# Designing a minibinder for a WYL domain-containing protein

The surface this binder covers, on a WYL domain-containing protein from Actinomadura, runs along one face of a helix, through a loop and into a short strand, with another loop alongside. The 89-residue minibinder meets it with helices 2 and 3.

Target sequence: MSFDRGRHAATTDRPTPHNRRREHLAALHAAIQVRPDMDGRLVQQRGVSWVNVSRYGKPRRAVNVSCDYRNGGWWFCWLADGSPIARVEDVAGCIDRLTRELNGTVT

Starting binder sequence: LEEELRRLRELLREMARLGAISRPVVIEVVGGRPRFAEGSDPEVVRLITDIYLAFAPTAPTPEEAGARALETAIEKLRRRLAEFREERA

Here is the predicted structure of the unmutated complex.
């Protein structure tokens, strides 16, 4: 049973290298949620974060997007195999890839 | 903002009447923020809340965030209603 919360002082959250992954995923989630054709859920569990993305109304066909530091930069990556989707600065490109994946290939 | 709220309320009433949502939604906007009566359809509550939170960090004011969120919610819910009608046709 944990009942010691002595360090509460909710310091102003400042971006740090460890917080950058969460910020990038939150930015992707926000970009998804403002689109009428998509739905995203930001999943944050101890040590693991990703965005679950589906077409709005069709949650059964979802994909999961993680965020990793690679080659001197942050990338959105497919959670399933770790392969890169787009740089985090290219949110529109990431969304284009997500749209293609969700729309469509039956295979 | 008041116009977006009126349009959203009309849409939600129609969706509840047709059974496209499982429960009525009672929504107010306070300082730009959406607020919901207890018992409102929980998926609609999640949807609108997520959209508002997506706009809130970058909108110039809470009222602008609210207006954009309600407008986006209307678009999403219209798509849901259209798909609901297609599946039942």
């Amino acid at each position: 049973m944990s009942f010691d919360r002595g360090r509460h002082a909710a310091t102003t959250d400042r971006p740090t290298p460890h917080n950058r992954r969460r910020e990038h995923l939150a930015a992707l989630h926000a970009a998804i949620q403002v689109r009428p054709d998509m739905d995203g859920r930001l999943v944050q569990q101890r040590g693991v974060s990703w965005v679950n993305v589906s077409r709005y109304g069709k949650p059964r066909r979802a994909v999961n997007v993680s965020c990793d530091y690679r080659n001197g930069g942050w990338w959105f990556c497919w959670l399933a195999d770790g392969s890169p989707i787009a740089r985090v600065e290219d949110v529109a490109g990431c969304i284009d890839r997500l749209t293609r994946e969700l729309n469509g290939t039956v295979t | 903002l008041e116009e977006e709220l009126r349009r959203l309320r009309e849409l939600l009433r129609e969706m509840a009447r047709l059974g496209a949502i499982s429960r009525p939604v009672v929504i107010e906007v306070v300082g730009g923020r959406p607020r919901f009566a207890e018992g409102s359809d929980p998926e609609v509550v999640r949807l609108i809340t997520d959209i508002y939170l997506a706009f809130a960090p970058t909108a110039p004011t809470p009222e602008e965030a609210g207006a954009r969120a309600l407008e986006t919610a209307i678009e999403k819910l219209r798509r849901r209603l259209a798909e609901f009608r297609e599946e039942r046709a």

Nothing here comes from a binding experiment; every structure and outcome is computed. Each design is compared with its parent, the best binder up to that point, and mutations are always in the binder.

1. Binder D50, on helix 2, rests against target Q33. What does D50G do? It is predicted to impair binding, and the binder has no dependable placement on the target. Glycine removes the side chain that meets Q33 and tends to loosen helices; either effect could be responsible.

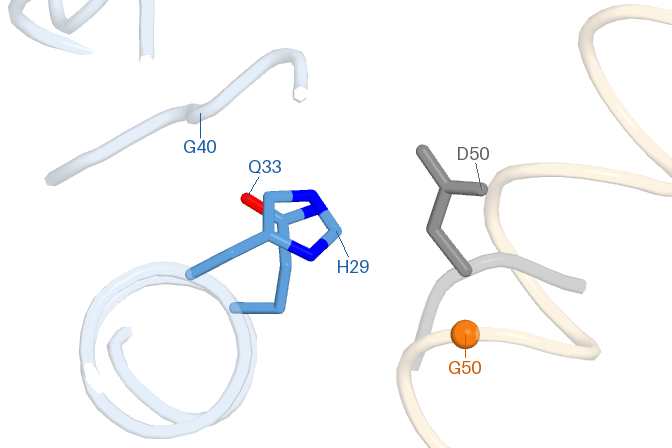
D50G beside target H29, Q33 and G40, with the old side chain in gray, the new one in orange and target residues in blue. The close-ups each come from a single predicted structure, whose polar contacts are dashed; only those that persist from model to model count as bonds in the text.

2. On helix 3, binder K76 hydrogen-bonds to the backbone of target Q33, R35 and M38 and lies against P36 and Y56. How does K76A fare together with D50E, beside target Q33? The pair underperforms in silico, leaving the pose uncertain. Losing the lysine's hydrogen bonds is a plausible cause, though this design cannot separate the mutations.

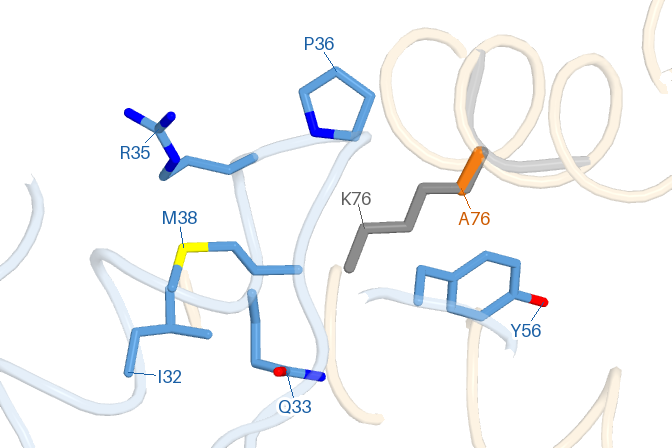
K76A, overlaid on the parent's pose, among target Q33, R35, P36, M38 and Y56.

3. What if D50E, next to target Q33, is paired with E86R, at a helix 3 position without lasting target contact? This design outperforms the parent in silico and replaces it. E50 lies against target H29 and hydrogen-bonds to Q33, while R86 finds no regular partner. Glutamate's extra methylene probably supplies useful reach, although E86R may contribute.

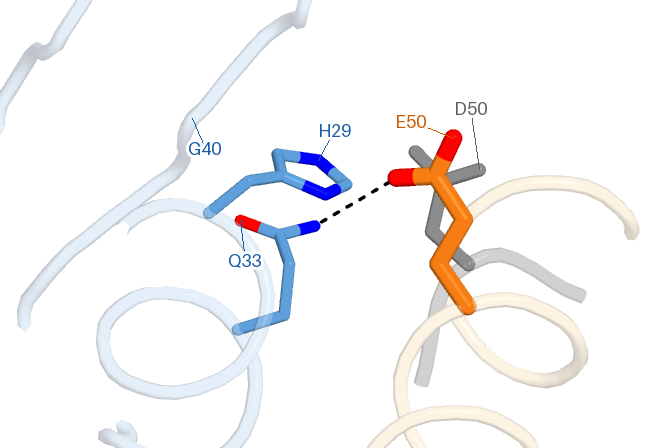
D50E with target H29, Q33 and G40.

4. Binder E50 now engages target H29 and Q33, and E83 on helix 3 forms a salt bridge with target K58. What follows from E50Y with E83D? Predicted binding is greatly impaired, and no reliable complex emerges. A bulky, neutral ring may fit poorly in the glutamate's place, but the shorter acid at 83 could also matter.

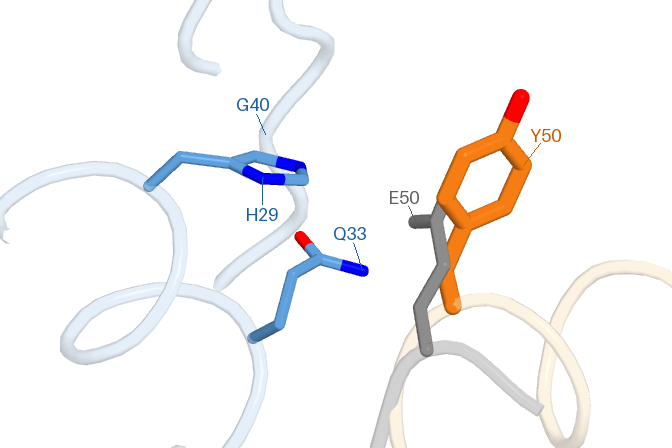
E50Y with target H29, Q33 and G40.

5. Binder R79, on helix 3, lies over target loop residues P36 and D37. How does R79F compare? It underperforms in silico. F79 keeps both contacts and adds target Y56, while binder A54 and F55 touch more of the target helix. However, binder E43 loses its salt bridge to target R41, E50 its hydrogen bond to Q33, and L47 its contact with Y56. The ring may shift the binder, trading valuable polar contacts for packing.

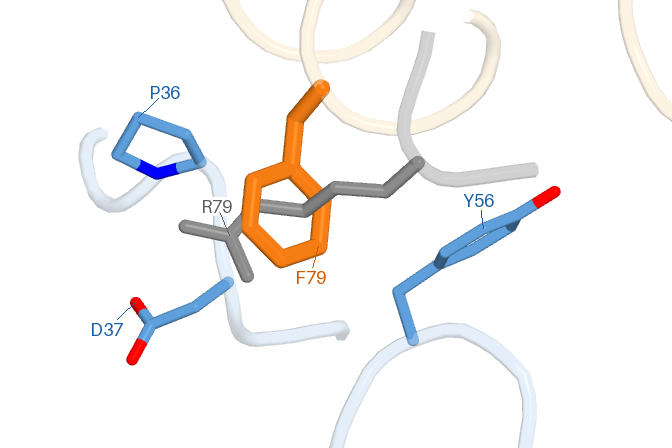
R79F with target P36, D37 and Y56.

6. On helix 2, binder E43 pairs with target R41, and F55 covers target V34. What is the effect of E43D plus F55M? Together they are predicted to impair binding. M55 still meets V34, but D43 has no lasting contact. Aspartate may be too short for the salt bridge, though losing the aromatic ring could share the blame.

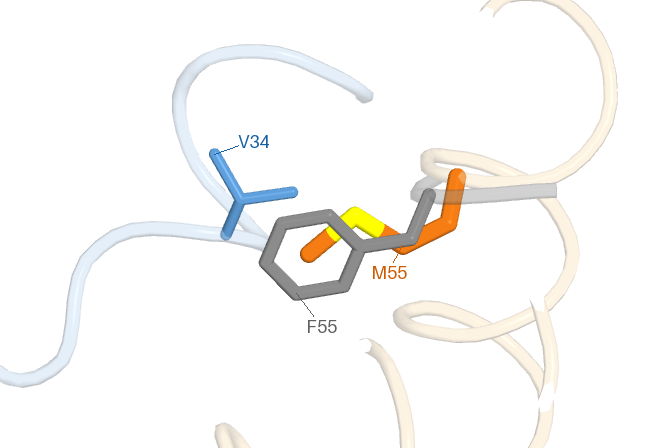
F55M with target V34.

7. What happens when E43K alone changes the binder's partner for target R41? The design underperforms in silico, with no well-defined bound arrangement. Lysine would face another positive charge, so attraction likely turns into repulsion.

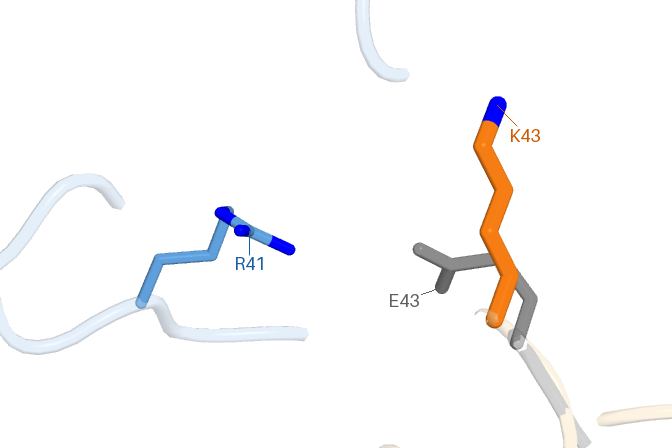
E43K with target R41.

8. Binder A54 touches target A30, one helical turn from where E50 meets target H29 and Q33. How do E50L and A54V fare together? They are predicted to impair binding severely, and the new contacts cannot be trusted. Leucine cannot make the glutamate's hydrogen bond, and valine adds bulk; this pair alone does not show which matters.

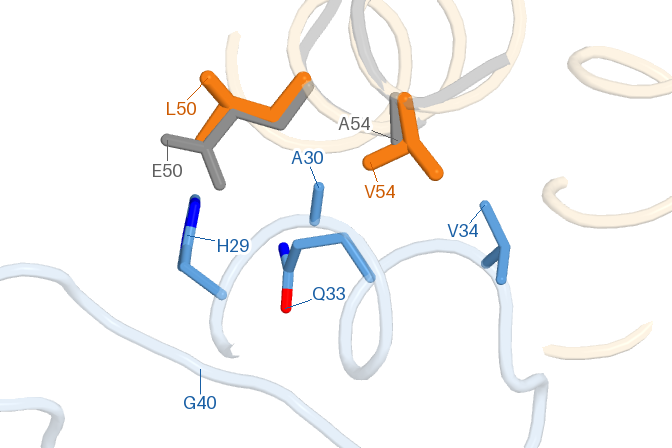
E50L and A54V, overlaid on the parent's pose, near target H29, A30, Q33 and V34.

9. What does A54T do by itself, at the binder's contact with target A30? It underperforms by a wide margin in silico, without a credible pose. Threonine may press a hydroxyl against a nonpolar patch that offers it no hydrogen-bond partner.

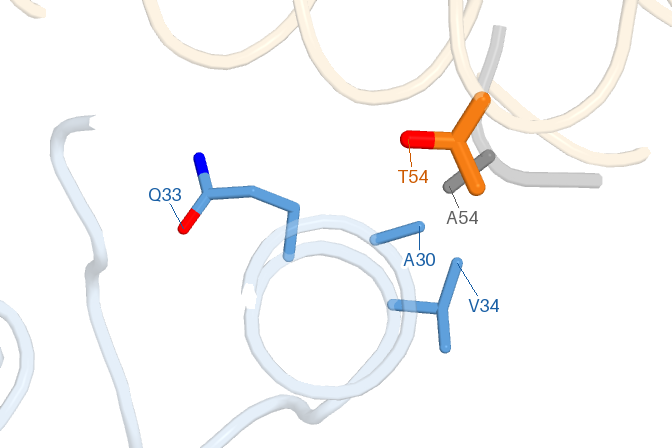
A54T with target A30, Q33 and V34.

10. And what of A54V alone, opposite the same target A30? Predicted binding is essentially unchanged, so the parent keeps alanine. V54 touches target A30 and V34, and binder K76 gains packing against target R35. Since valine and threonine are similar in shape, polarity is the likelier problem in design 9. The result also points to E50L as the main liability in design 8.

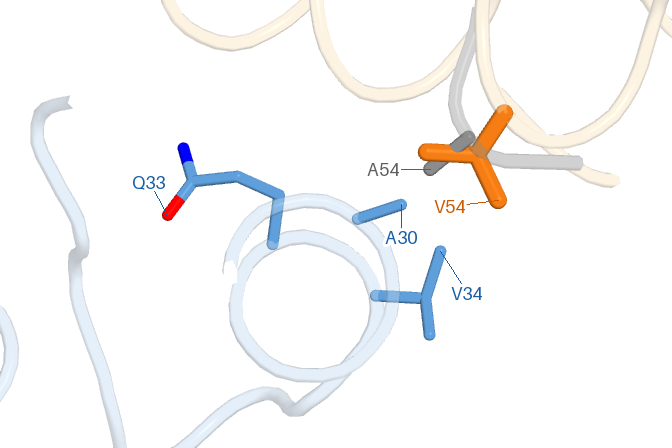
A54V with target A30, Q33 and V34.

11. Binder F55 and T72, the latter on helix 3, both touch target V34; E43 pairs with target R41, and K76 holds the backbone around target P36. What comes of E43Y, F55N, T72W and K76V together? The design heavily underperforms in silico, and its placement is unresolved. It probably sacrifices a salt bridge, hydrogen bonds and nonpolar packing at once, so no single mutation can be blamed.

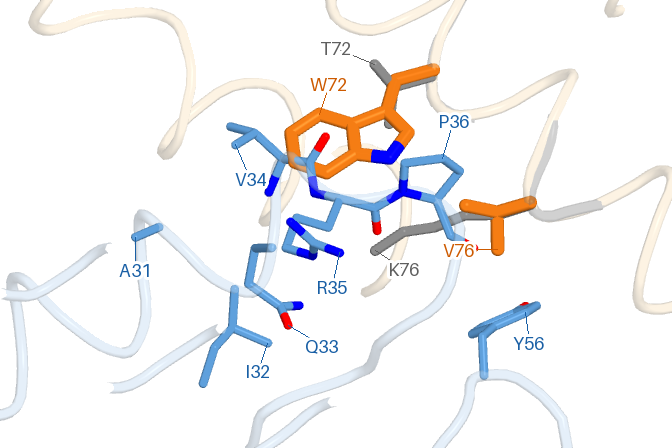
K76V and T72W, overlaid on the parent's pose, near target Q33, V34, R35, P36 and Y56.

12. Binder E75, on helix 3, leans on target P36, while E50 meets target H29 and Q33. What do E50N and E75L do? They are predicted to impair binding sharply, and the modelled complex is unreliable. Each removes a negative charge, but the loss at 50 seems more suspect because that side chain makes a hydrogen bond.

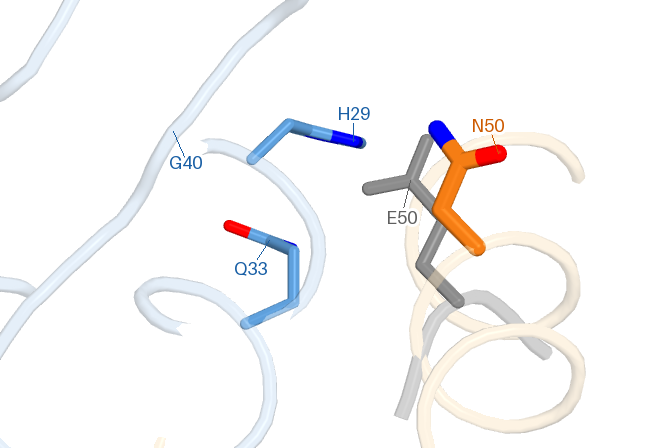
E50N with target H29, Q33 and G40.

13. Binder R46, on helix 2, forms a salt bridge with target D39 close to target R41. How does R46D fare with T72V, at a contact with target V34? The pair underperforms greatly in silico and yields no clear pose. An acid facing D39 would likely be repelled, although the effect of T72V is not isolated.

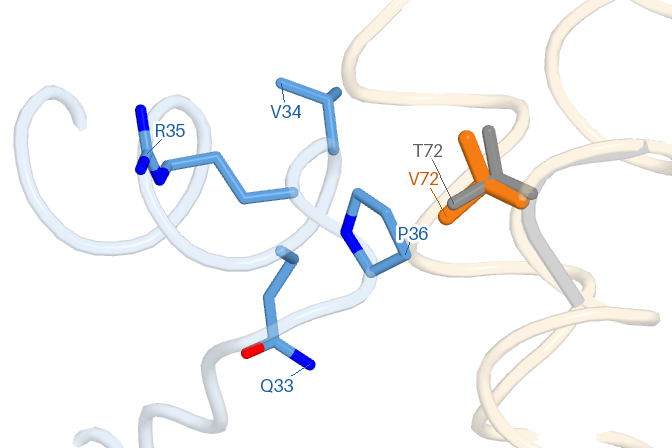
T72V with target Q33, V34, R35 and P36.

14. What does E50N do alone, where the binder meets target H29 and Q33? Predicted binding is strongly impaired, again with uncertain geometry, so this mutation is enough to account for design 12. Asparagine can hydrogen-bond but is shorter than glutamate and neutral, suggesting that reach and charge both count here.

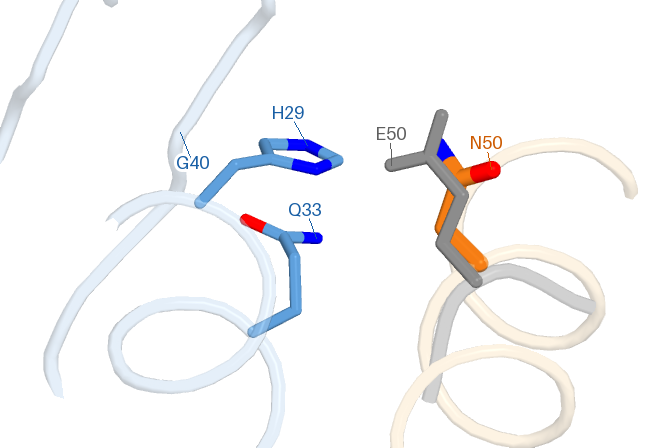
E50N beside target H29, Q33 and G40.

15. Binder E83 lies against target K58 in a salt bridge. What is the effect of E83N? It is predicted to improve binding and is carried forward. N83 only grazes target Y56, G57 and K58, and binder R86 now sits near the similarly charged K58. These contacts do not explain the gain, but the salt bridge appears dispensable.

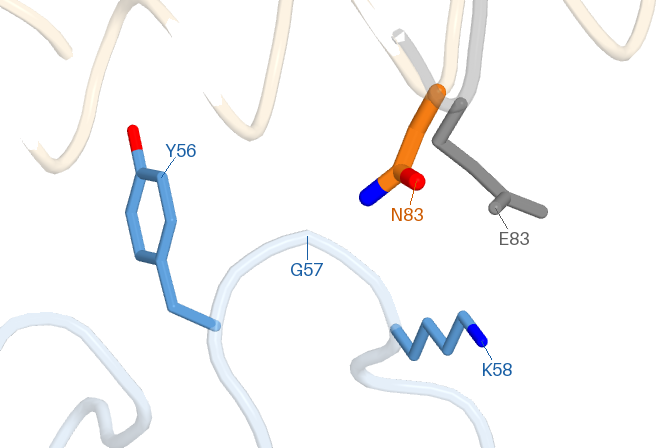
E83N with target Y56, G57 and K58.

16. Binder I51, on helix 2, just brushes target Q33, and E75 rests on target P36. How do I51T and E75K compare with the parent? They outperform it in silico, and both are kept. Their own contacts change little, but binder R46 gains a hydrogen bond to the backbone of target G40, and E50 is no longer close to the negative target D39. Binder L47 and T72 lose their packing on target Y56 and V34, respectively. A subtle repositioning may favor the polar contacts, with neither mutation credited alone.

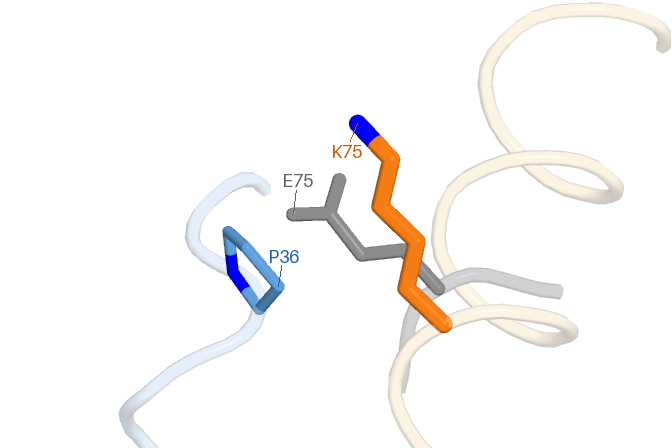
E75K with target P36.

17. Binder P57 on helix 2 and E64, N83 and F84 on helix 3 have no persistent target contacts in the parent. What do P57K, E64A, N83D and F84Y do together? They are predicted to improve binding, and this design becomes the parent. Only K57 gains a contact, against target A30. That packing may help, as may removing a proline from a helix, but the other mutations could act through the binder's fold.

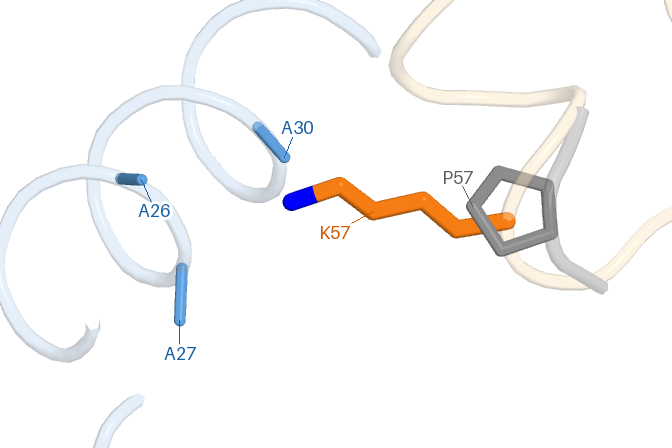
P57K with target A26, A27 and A30.

18. Binder E50 now hydrogen-bonds to target H29 and Q33, A54 meets target A30, and L47 (helix 2) and L77 (helix 3) skim target Y56. What follows from L47A, E50P, A54E and L77V? The design underperforms drastically in silico, with no trustworthy pose. Proline probably disturbs helix 2 while removing those hydrogen bonds, and E54 would bring charge to a nonpolar patch. Each mutation's share is unknown.

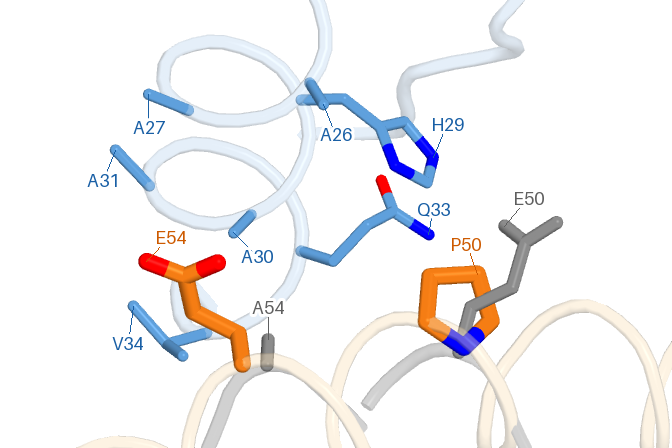
E50P and A54E, overlaid on the parent's pose, near target H29, A30, Q33 and V34.

19. Binder R46 pairs with target D39, bonds to the G40 backbone and lies along R41, while binder K57 touches target A30. How do R46E and K57S fare? They are predicted to impair binding severely, and the binder cannot be placed with confidence. As in design 13, an acid facing D39 is the likely cause, though both designs carry a second mutation.

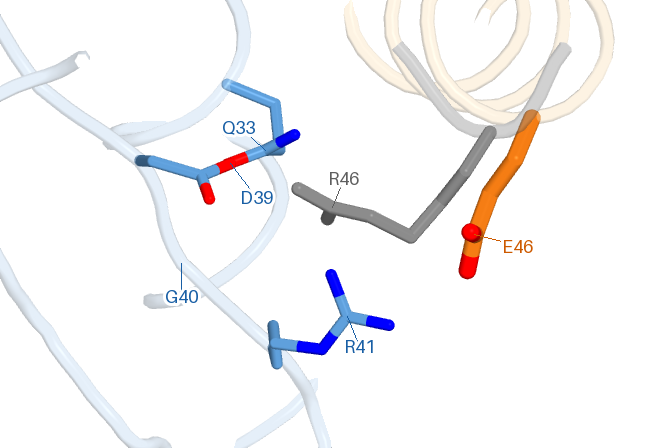
R46E with target Q33, D39, G40 and R41.

Design 17 is the best overall and far outperforms the starting binder in silico. Relative to the start, it carries D50E, I51T, P57K, E64A, E75K, E83D, F84Y and E86R.

Its sequence: LEEELRRLRELLREMARLGAISRPVVIEVVGGRPRFAEGSDPEVVRLITETYLAFAKTAPTPEAAGARALETAIKKLRRRLADYRRERA

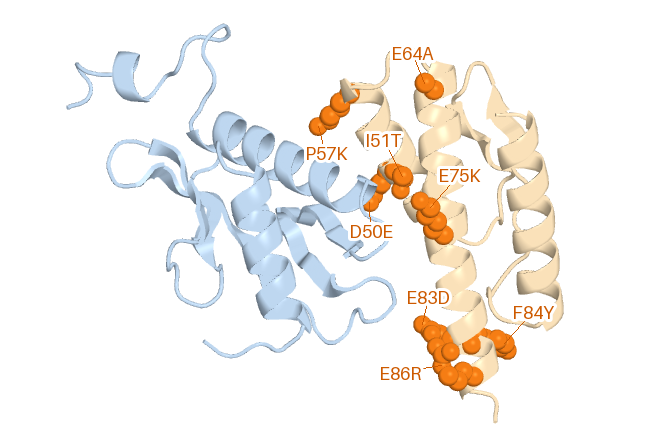
The whole final complex, with the target in pale blue, the binder in pale orange and side chains that differ from the start as orange spheres.

For this target, the predictions favor a row of long, charged side chains on binder helix 2: glutamate at 43 for target R41, arginine at 46 for target D39 and the G40 backbone, and glutamate at 50 for target H29 and Q33. Beside them, T51 hydrogen-bonds to the backbone of target Q33 in the final model. Further along, the target's A30 and V34 suit nonpolar partners, with alanine or valine at binder position 54 and phenylalanine at 55, while K57 adds packing on A30.

On helix 3, the favored design keeps K76 to bond with the backbone of target R35 and M38 and to lie against P36 and Y56, with binder K75 also resting on P36. The support for R46, T51, F55, K57, K75 and K76 comes from modelled contacts and combined mutations, so it is less direct than that for positions 43, 50 and 54.

The predictions argue against reversing the charge at 43 or 46, placing a neutral residue at 50 or a polar one at 54, and replacing K76 with a small nonpolar side chain. They also disfavor phenylalanine at 79, whose extra packing comes with lost polar contacts, and they do not require a salt bridge to target K58.